# A nanobody on the helical face of a GreA/GreB domain

The nanobody covers a largely helical surface, where hydrophobic side chains lie among charged and polar ones. Its target is the transcription elongation factor GreA/GreB C-terminal domain-containing protein of Pararcticibacter amylolyticus. Nothing here was made or tested; structures and binding outcomes alike are predictions.

Target: MVRETRLILTETDFRLLTEFLMEDLHMPVYNRKKLQWKLKTARIVDKEWLPLNVVTTNSNVLVLNTTKNQTFTVHIVSPEDYDGSSHQILVSDPLAVALLGYSRGEDVECELPSGINRLKVLSVCQLSTGEVLV

Starting nanobody: EVQLVESGGGLVQAGGSLRLSCAASGFTISDKYATWYRQAPGKEREWVAAIFRGGSIFYADSVKGRFTISRDNSKNTVYLQMNSLKPEDTAVYYCNVLNLEDDDGIYAYWGQGTQVTVSS

This is the structural model for those sequences.
């Protein structure tokens, strides 16, 4: 029986997250250590093998912030897909960095400007791009 | 002292080949995440290829089929074999290694870079 949650990342998400870790010297120590742990322990898969309930780039995620008792939705996007539409956050956003790789039903902690916040992933809808070719 | 030293760059004609080496000293390269990046003048640094601690290998689309990354743990060295070179491959190539071990933090080690120039 596995006693620890094992996060699952696509190779693309893994690469993007490692670049953030290397480049963002202003990241709070708490978030940096959490990201380090995520990258060290996550299972890396090709996009085609990613379970449908896992948070990934280009997904809509329904989140409960239990610290603030607020429910909200985010659409996690890569920089090239960012257009400022409602609910979009960049994959580099601290909230997105914290959520990537977690599955529906899992709890995540991250440091936001208001302090440490506890989040629960309520649902994940991975958006189909259909033709992820070339 | 921890060092990564790239070598093997140079001037080559389009269609030619070069083999880059990234030799590590001060730490063991085995089971580390190693990456080659490149940066052309006036452009942002571009990811090229990576080899994971478990041996899995990934390439950027622009180099798939032409470049091969490999690691020789006995020589503590990562390689990038570059075949069918194009003028667009002209850049300074950098080796990067992450050490994701335990709670001491993550150390990103960078080499100084080696120039690759591909003439048409």
């Amino acid at each position: 029986m596995v006693r620890e949650t094992r996060l699952i990342l696509t190779e693309t998400d893994f690469r993007l997250l490692t670049e953030f870790l290397m480049e963002d010297l202003h990241m709070p120590v708490y978030n940096r250590k959490k990201l380090q742990w995520k990258l060290k322990t996550a299972r890396i898969v090709d996009k085609e093998w990613l379970p449908l309930n896992v948070v990934t780039t280009n997904s809509n995620v329904l989140v409960l912030n239990t610290t603030k008792n607020q429910t909200f939705t985010v659409h996690i996007v890569s920089p090239e897909d960012y257009d400022g539409s409602s609910h979009q956050i960049l994959v580099s956003d601290p909230l997105a960095v914290a959520l990537l790789g977690y599955s529906r039903g899992e709890d995540v902690e991250c440091e936001l400007p208001s302090g440490i916040n506890r989040l629960k992933v309520l649902s994940v809808c991975q958006l189909s791009t259909g033709e992820v070719l070339v | 002292e921890v060092q990564l030293v790239e070598s093997g760059g140079g001037l080559v004609q389009a269609g030619g080949s070069l083999r880059l080496s990234c030799a590590a000293s001060g730490f063991t390269i085995s089971d580390k995440y190693a990456t080659w990046y490149r940066q052309a003048p006036g452009k942002e640094r571009e990811w090229v290829a990576a080899i994971f601690r478990g041996g899995s290998i990934f390439y950027a689309d622009s180099v798939k089929g032409r470049f091969t990354i490999s690691r020789d743990n006995s020589k503590n060295t990562v390689y990038l074999q570059m075949n069918s070179l194009k003028p667009e491959d002209t850049a300074v190539y950098y080796c990067n290694v992450l050490n994701l071990e335990d709670d001491d933090g993550i150390y990103a080690y960078w080499g100084q870079g080696t120039q690759v120039t591909v003439s048409s």

Numbering is sequential along each chain, not by an antibody scheme. Changed residues always belong to the binder, and their contact partners to the target. The starting nanobody is the first running best.

## The flanks at target Glu11 and Lys40

Variant 1. Binder Phe58 rests against target Glu11, and Leu100 against Leu39 and Lys40. If we introduce Phe58→Asn and Leu100→Tyr, does predicted binding go down?

Result: Yes, it is predicted to drop sharply. No reliable pose emerges to show which change is responsible.

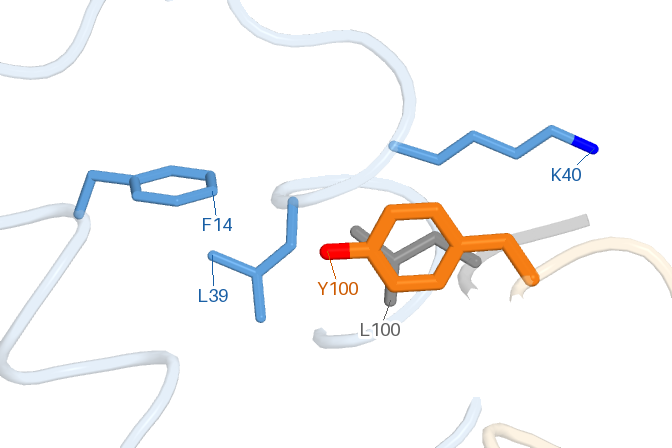
Leu100→Tyr near target Phe14, Leu39 and Lys40, with the old side chain gray, the new one orange and target residues blue. Dashes in these pictures mark polar contacts in a single prediction; the discussion ignores those that don't recur across predictions.

Variant 2. After Phe58→Tyr and Leu100→Trp, at those same contacts, is the binder expected to bind more or less avidly?

Result: Less avidly, by prediction. Tryptophan may be too bulky, but the uncertain placement cannot confirm this.

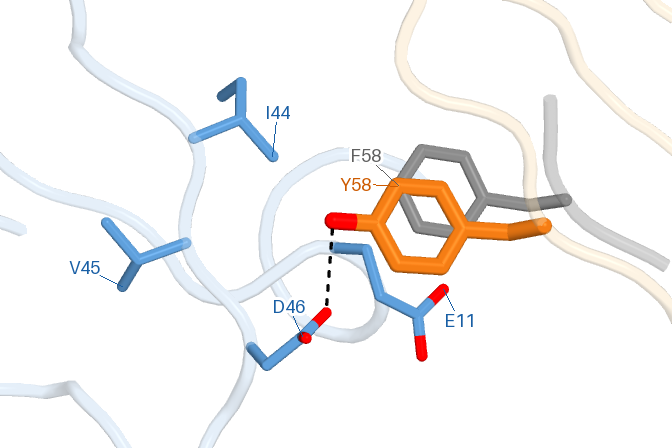
Phe58→Tyr beside target Glu11, Ile44, Val45 and Asp46.

Variant 3. Binder Asp102 makes a backbone hydrogen bond to Gln36, and Ala108 touches Met22. Do Asp102→Glu and Ala108→Trp affect modelled binding?

Result: They seem to: modelled binding weakens. The pose is unresolved, so crowding by the large indole is only a guess.

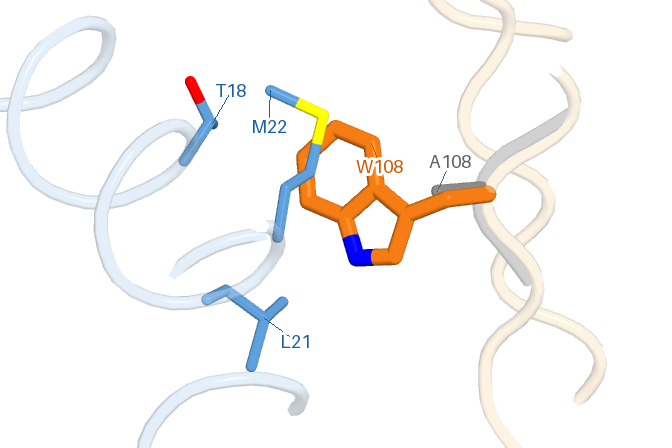
Ala108→Trp, laid onto the earlier pose, near target Thr18, Leu21 and Met22.

Variant 4. Binder Leu100 meets Leu39 and Lys40, while Glu101 grazes Gln36. Do Leu100→Phe and Glu101→Asp reduce predicted affinity?

Result: No, predicted affinity seems steady, and neither change is kept. Phe100 retains leucine's partners and Asp101 only brushes Lys40, suggesting an even exchange.

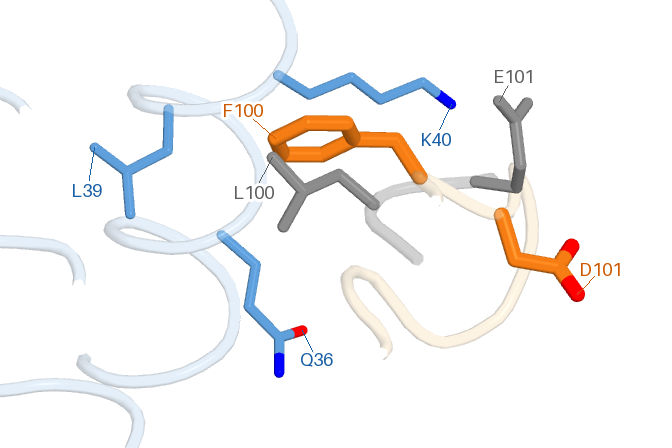
Leu100→Phe and Glu101→Asp with target Gln36, Leu39 and Lys40.

Variant 5. Binder Tyr33 lies against Phe14, and Asp102 has its backbone bond to Gln36. What is the predicted consequence of Tyr33→His and Asp102→Asn?

Result: Essentially unaltered predicted binding, so the start remains the running best. Both contacts survive, which may explain the tolerance. Binder Glu101 gains a salt bridge to Lys40 and Tyr107 reaches Gln36, without evident benefit.

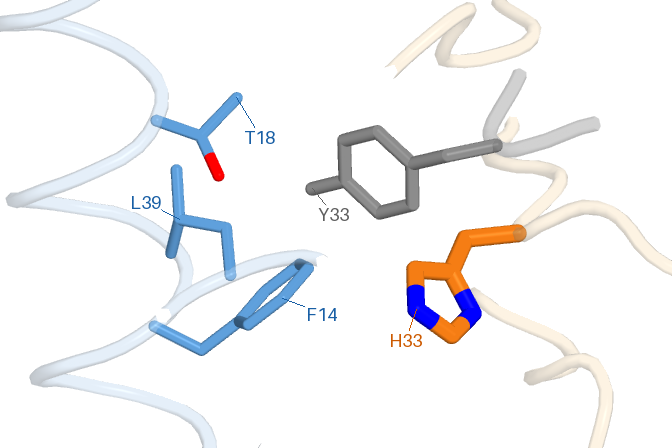
Tyr33→His near target Phe14, Thr18 and Leu39.

## The CDR loops across strand and helices

Variant 6. In CDR2, Ser56 has no lasting target contact and Phe58 touches Glu11. If we introduce Ser56→Gly and Phe58→Tyr, does predicted binding go down?

Result: No, the prediction goes up, and this becomes the running best. Tyr58 keeps Glu11 and hydrogen-bonds to Asp46, while binder Phe52 gains contact with Glu11. A hydroxyl suits a carboxylate partner, though glycine's backbone freedom could also contribute.

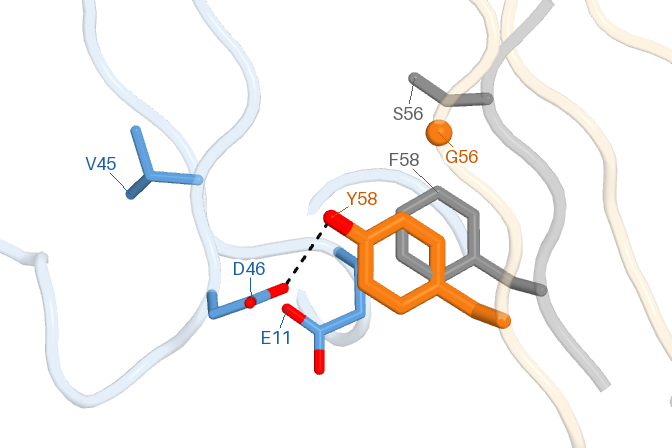
Phe58→Tyr and Ser56→Gly with target Glu11, Val45 and Asp46.

Variant 7. Binder Lys32, in CDR1, lacks a steady partner, and Leu100 meets Leu39 and Lys40. After Lys32→Ala and Leu100→Phe, is modelled binding more or less avid?

Result: Far less avid in the model, with no dependable pose. Since variant 4 tolerates Phe100, suspicion falls on Lys32→Ala or the combination, but the contacts offer no explanation.

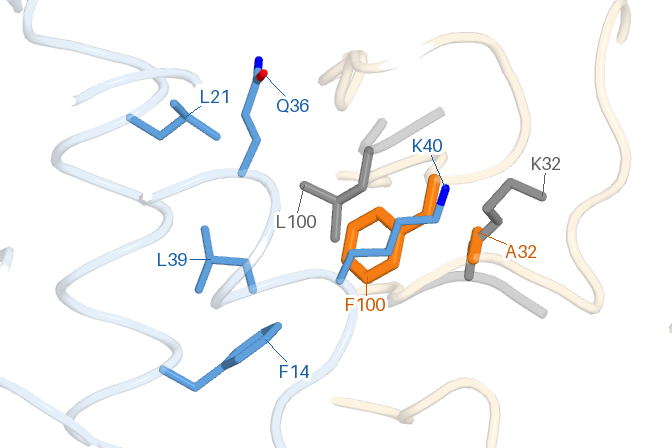
Leu100→Phe and Lys32→Ala with target Phe14, Leu21, Gln36, Leu39 and Lys40.

Variant 8. Binder Phe52 touches Glu11, Phe14 and Ile44. In CDR3, Tyr107 lies against Leu21, Arg32 and Gln36, hydrogen-bonding to Arg32. Do Phe52→His and Tyr107→Val affect predicted binding?

Result: They seem to: predicted binding improves, and both carry forward. His52 stays against Phe14 and Ile44 and hydrogen-bonds to Glu11, while Val107 keeps only Leu21. A polar ring plausibly suits this partly charged patch, although neither change is tested alone.

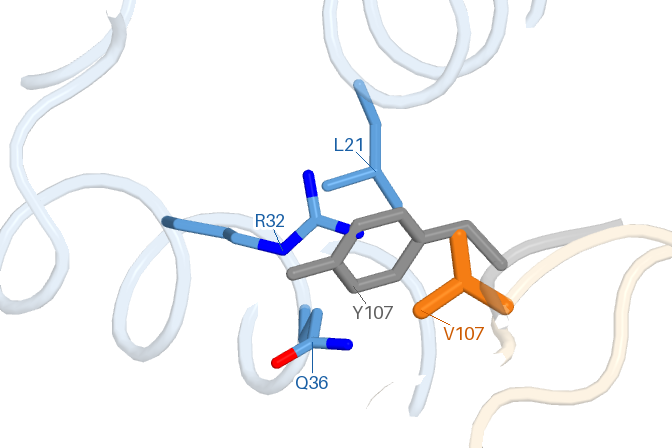
Tyr107→Val beside target Leu21, Arg32 and Gln36.

Variant 9. Binder Glu101 now forms a salt bridge with Lys40, and Ala108 touches Met22. Do Glu101→Asp and Ala108→Asn reduce computed affinity?

Result: Yes, computed affinity falls steeply, and the binder finds no clear placement. The shorter acid may miss the lysine, or polar asparagine may suit methionine poorly.

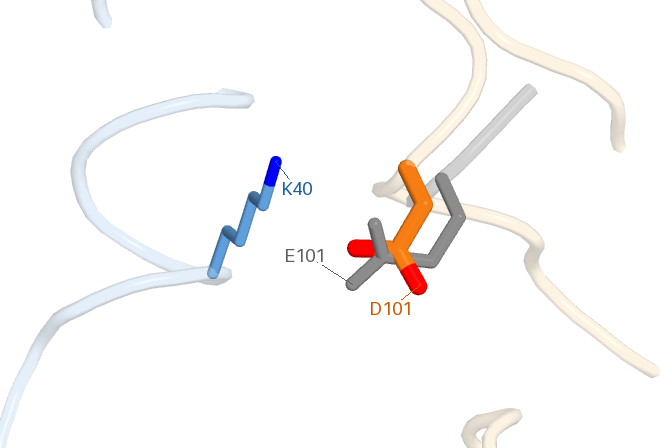
Glu101→Asp near target Lys40.

Variant 10. Binder Tyr58 touches Glu11 and bonds to Asp46, while Leu100 meets Gln36, Leu39 and Lys40. What is the predicted consequence of Tyr58→Phe and Leu100→Phe?

Result: Enhanced predicted binding, and a new running best. Phe58 gives up the hydrogen bond but covers Glu11, Ile44, Val45 and Asp46, and Phe100 keeps leucine's partners. Binder Trp47 reaches Glu11, Asp104 reaches Lys33, and Gly105 makes a backbone hydrogen bond to Gln36. These gains apparently outweigh lost polar links from binder Tyr37, Arg45 and Glu101 to target Glu19, Glu23 and Lys40, respectively.

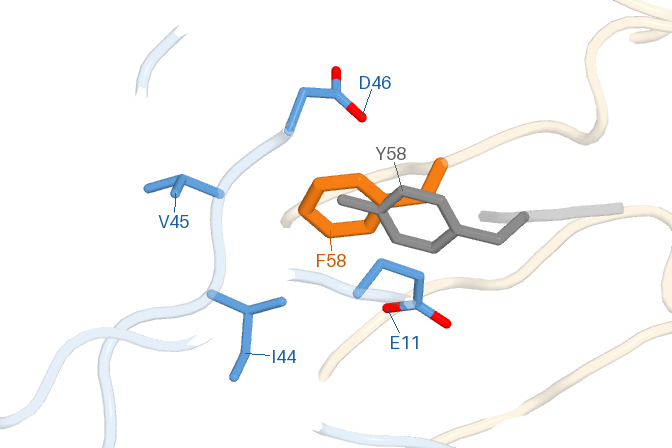
Tyr58→Phe with target Glu11, Ile44, Val45 and Asp46.

## CDR3 around target Thr18 and Gln36

Variant 11. Binder Leu98 sits on Thr18, and Phe100 on Gln36, Leu39 and Lys40. If we introduce Leu98→Ile and Phe100→Pro, does predicted binding go down?

Result: Yes, it is predicted to drop greatly. Ile98 keeps Thr18 and adds Met22, but Pro100 holds no steady contact, and the Asp104 contact with Lys33 and the Gly105 bond disappear. Proline probably leaves the ring's space empty and constrains the loop.

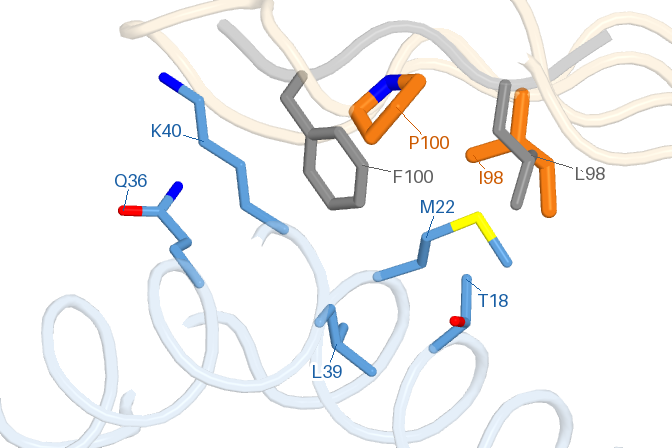
Phe100→Pro and Leu98→Ile with target Thr18, Met22, Gln36, Leu39 and Lys40.

Variant 12. Binder Gly105 bonds to Gln36, and Ile106 covers Thr18, Leu21 and Met22. After Gly105→Glu and Ile106→Phe, is modelled binding more or less avid?

Result: Less avid, the model suggests. Glu105 merely skims Gln36, Phe106 loses Thr18, and binder Phe100 leaves Gln36. Glycine may permit a loop shape that larger residues disturb.

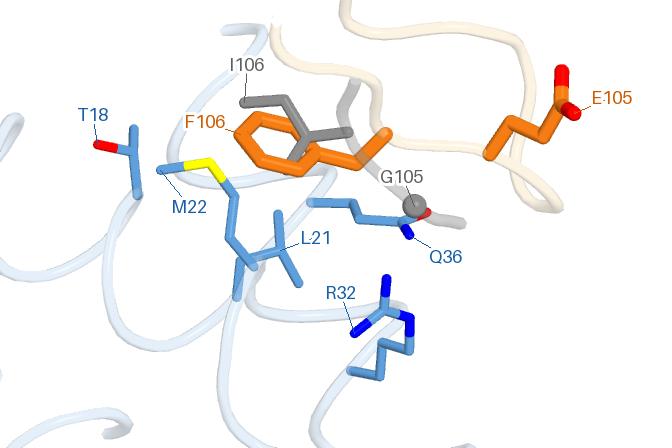
Ile106→Phe and Gly105→Glu with target Thr18, Leu21, Met22, Arg32 and Gln36.

## CDR1 and the other loops around target Phe14

Variant 13. Binder Tyr33 now hydrogen-bonds to Glu11 and touches Phe14, while Phe58 spans Glu11 and Ile44 through Asp46. Do Tyr33→Lys and Phe58→Tyr affect predicted binding?

Result: They seem to: predicted binding weakens severely, leaving no trustworthy pose. Lysine could complement Glu11 in charge, but may be a poor substitute for a ring against Phe14.

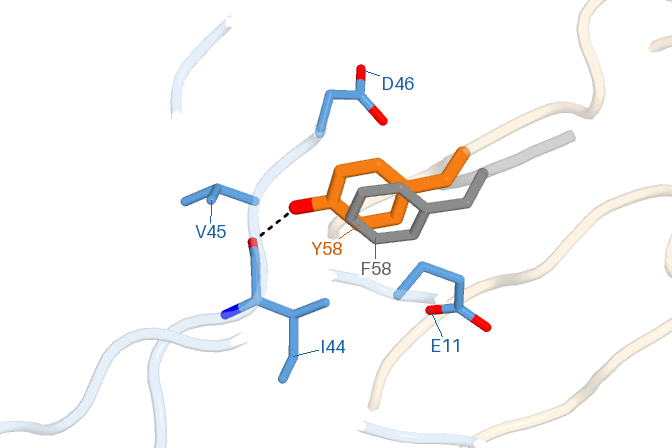
Phe58→Tyr near target Glu11, Ile44, Val45 and Asp46.

Variant 14. Binder Tyr33 engages Glu11 and Phe14, and Phe100 engages Gln36, Leu39 and Lys40. Do Tyr33→Ile and Phe100→Thr reduce computed affinity?

Result: Yes, computed affinity decreases greatly, and the placement is uncertain. Shorter, branched side chains probably cannot cover what the rings do.

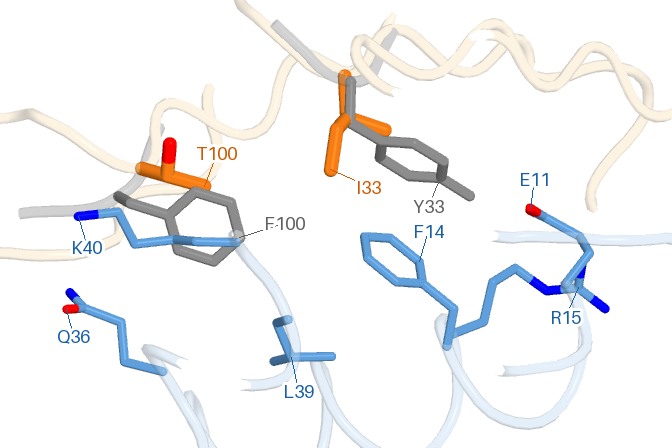
Tyr33→Ile and Phe100→Thr, laid onto the earlier pose, with target Glu11, Phe14, Arg15, Gln36, Leu39 and Lys40.

Variant 15. Binder Ile29 has no regular target partner, and Phe58 spans Glu11 and Ile44 through Asp46. What is the predicted consequence of Ile29→Val and Phe58→Tyr?

Result: Much reduced predicted binding, in a shifted pose. Tyr58 regains the Asp46 bond but loses Ile44 and Val45. Binder Trp47, Phe100 and Asp104 also shed contacts, while Glu101 and Ile106 gain some. Given variant 6, tyrosine's value may depend on its surroundings, or Ile29 may support CDR1 from within.

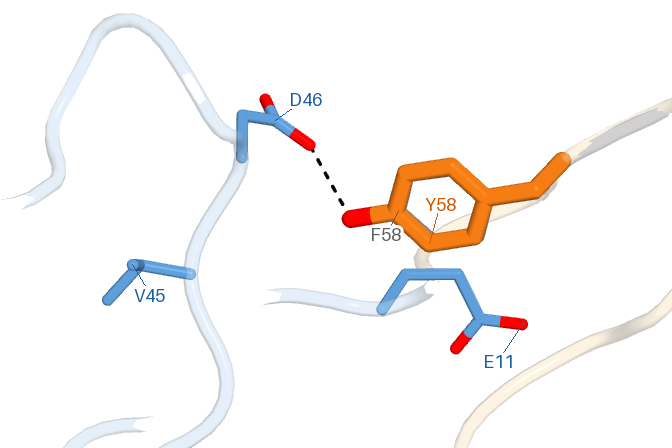
Phe58→Tyr, with the old binder laid onto the new pose, near target Glu11, Val45 and Asp46.

Variant 16. Binder Tyr33 bonds to Glu11 beside Phe14, and Gly105 bonds to Gln36. If we introduce Tyr33→Phe and Gly105→Asn, does predicted binding go down?

Result: Yes, the predicted drop is large. Phe33 keeps Phe14, but both hydrogen bonds vanish, and either loss could matter. Binder Leu98 also leaves Thr18, and a new bond from binder Thr35 to Arg15 apparently fails to compensate.

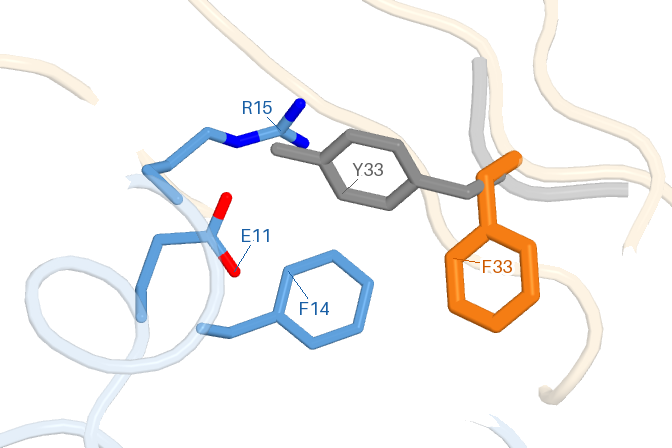
Tyr33→Phe beside target Glu11, Phe14 and Arg15.

## The base and tip of CDR3

Variant 17. Binder Leu98 touches Thr18, and Asp104 lies against Arg32 and Lys33. After Leu98→Phe and Asp104→Pro, is modelled binding more or less avid?

Result: Far less avid, by prediction. Phe98 reaches Thr18 and Met22, but the pose moves and Pro104 only grazes Gln36. Binder Gly105 loses its bond and Ile106 loses Met22. The larger ring or the rigid proline may displace the loop.

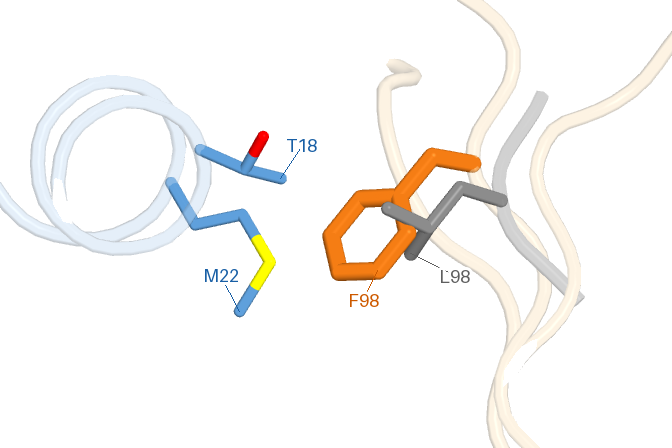
Leu98→Phe near target Thr18 and Met22.

## The whole interface

The overall best is variant 10, predicted to bind far better than the start, with a moderately confident interface. It carries Phe52→His, Ser56→Gly, Leu100→Phe and Tyr107→Val, with position 58 back at phenylalanine.

Final nanobody: EVQLVESGGGLVQAGGSLRLSCAASGFTISDKYATWYRQAPGKEREWVAAIHRGGGIFYADSVKGRFTISRDNSKNTVYLQMNSLKPEDTAVYYCNVLNFEDDDGIVAYWGQGTQVTVSS

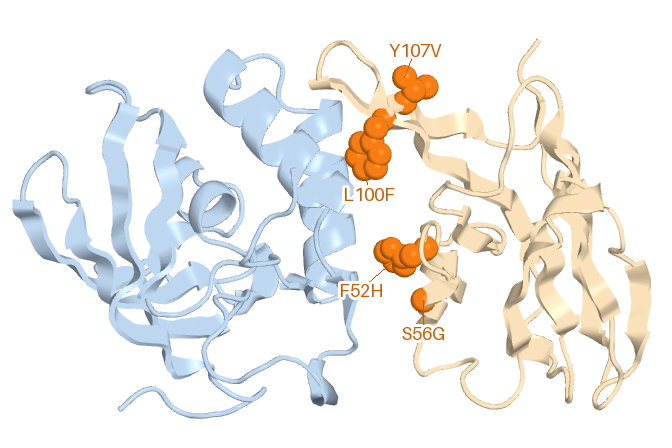
The final complex, with the target pale blue, the binder pale orange and side chains that differ from the start as orange spheres.

Because the changes come in pairs, preferences at single positions are inferences. Around target Glu11 and Phe14, the predictions favor rings that also hydrogen-bond, as binder Tyr33 and His52 do. Binder Trp47 covers Glu11 and Arg15, and an aromatic residue at 58, phenylalanine in the final setting, covers Ile44 through Asp46.

Along the helices, they favor hydrophobic CDR3 side chains: Phe100 against Gln36, Leu39 and Lys40, and Leu98, Ile106 and a small Ala108 over the patch formed by Thr18, Leu21 and Met22. Binder Glu101 and Gly105 make backbone hydrogen bonds to Gln36, while Asp104 rests against basic Arg32 and Lys33.

The predictions disfavor variants that remove the ring at binder position 33 or 58, put proline at 100 or 104, or enlarge Gly105 or Ala108. They also suggest caution with binder Ile29 and Lys32, which may matter even without a steady target contact.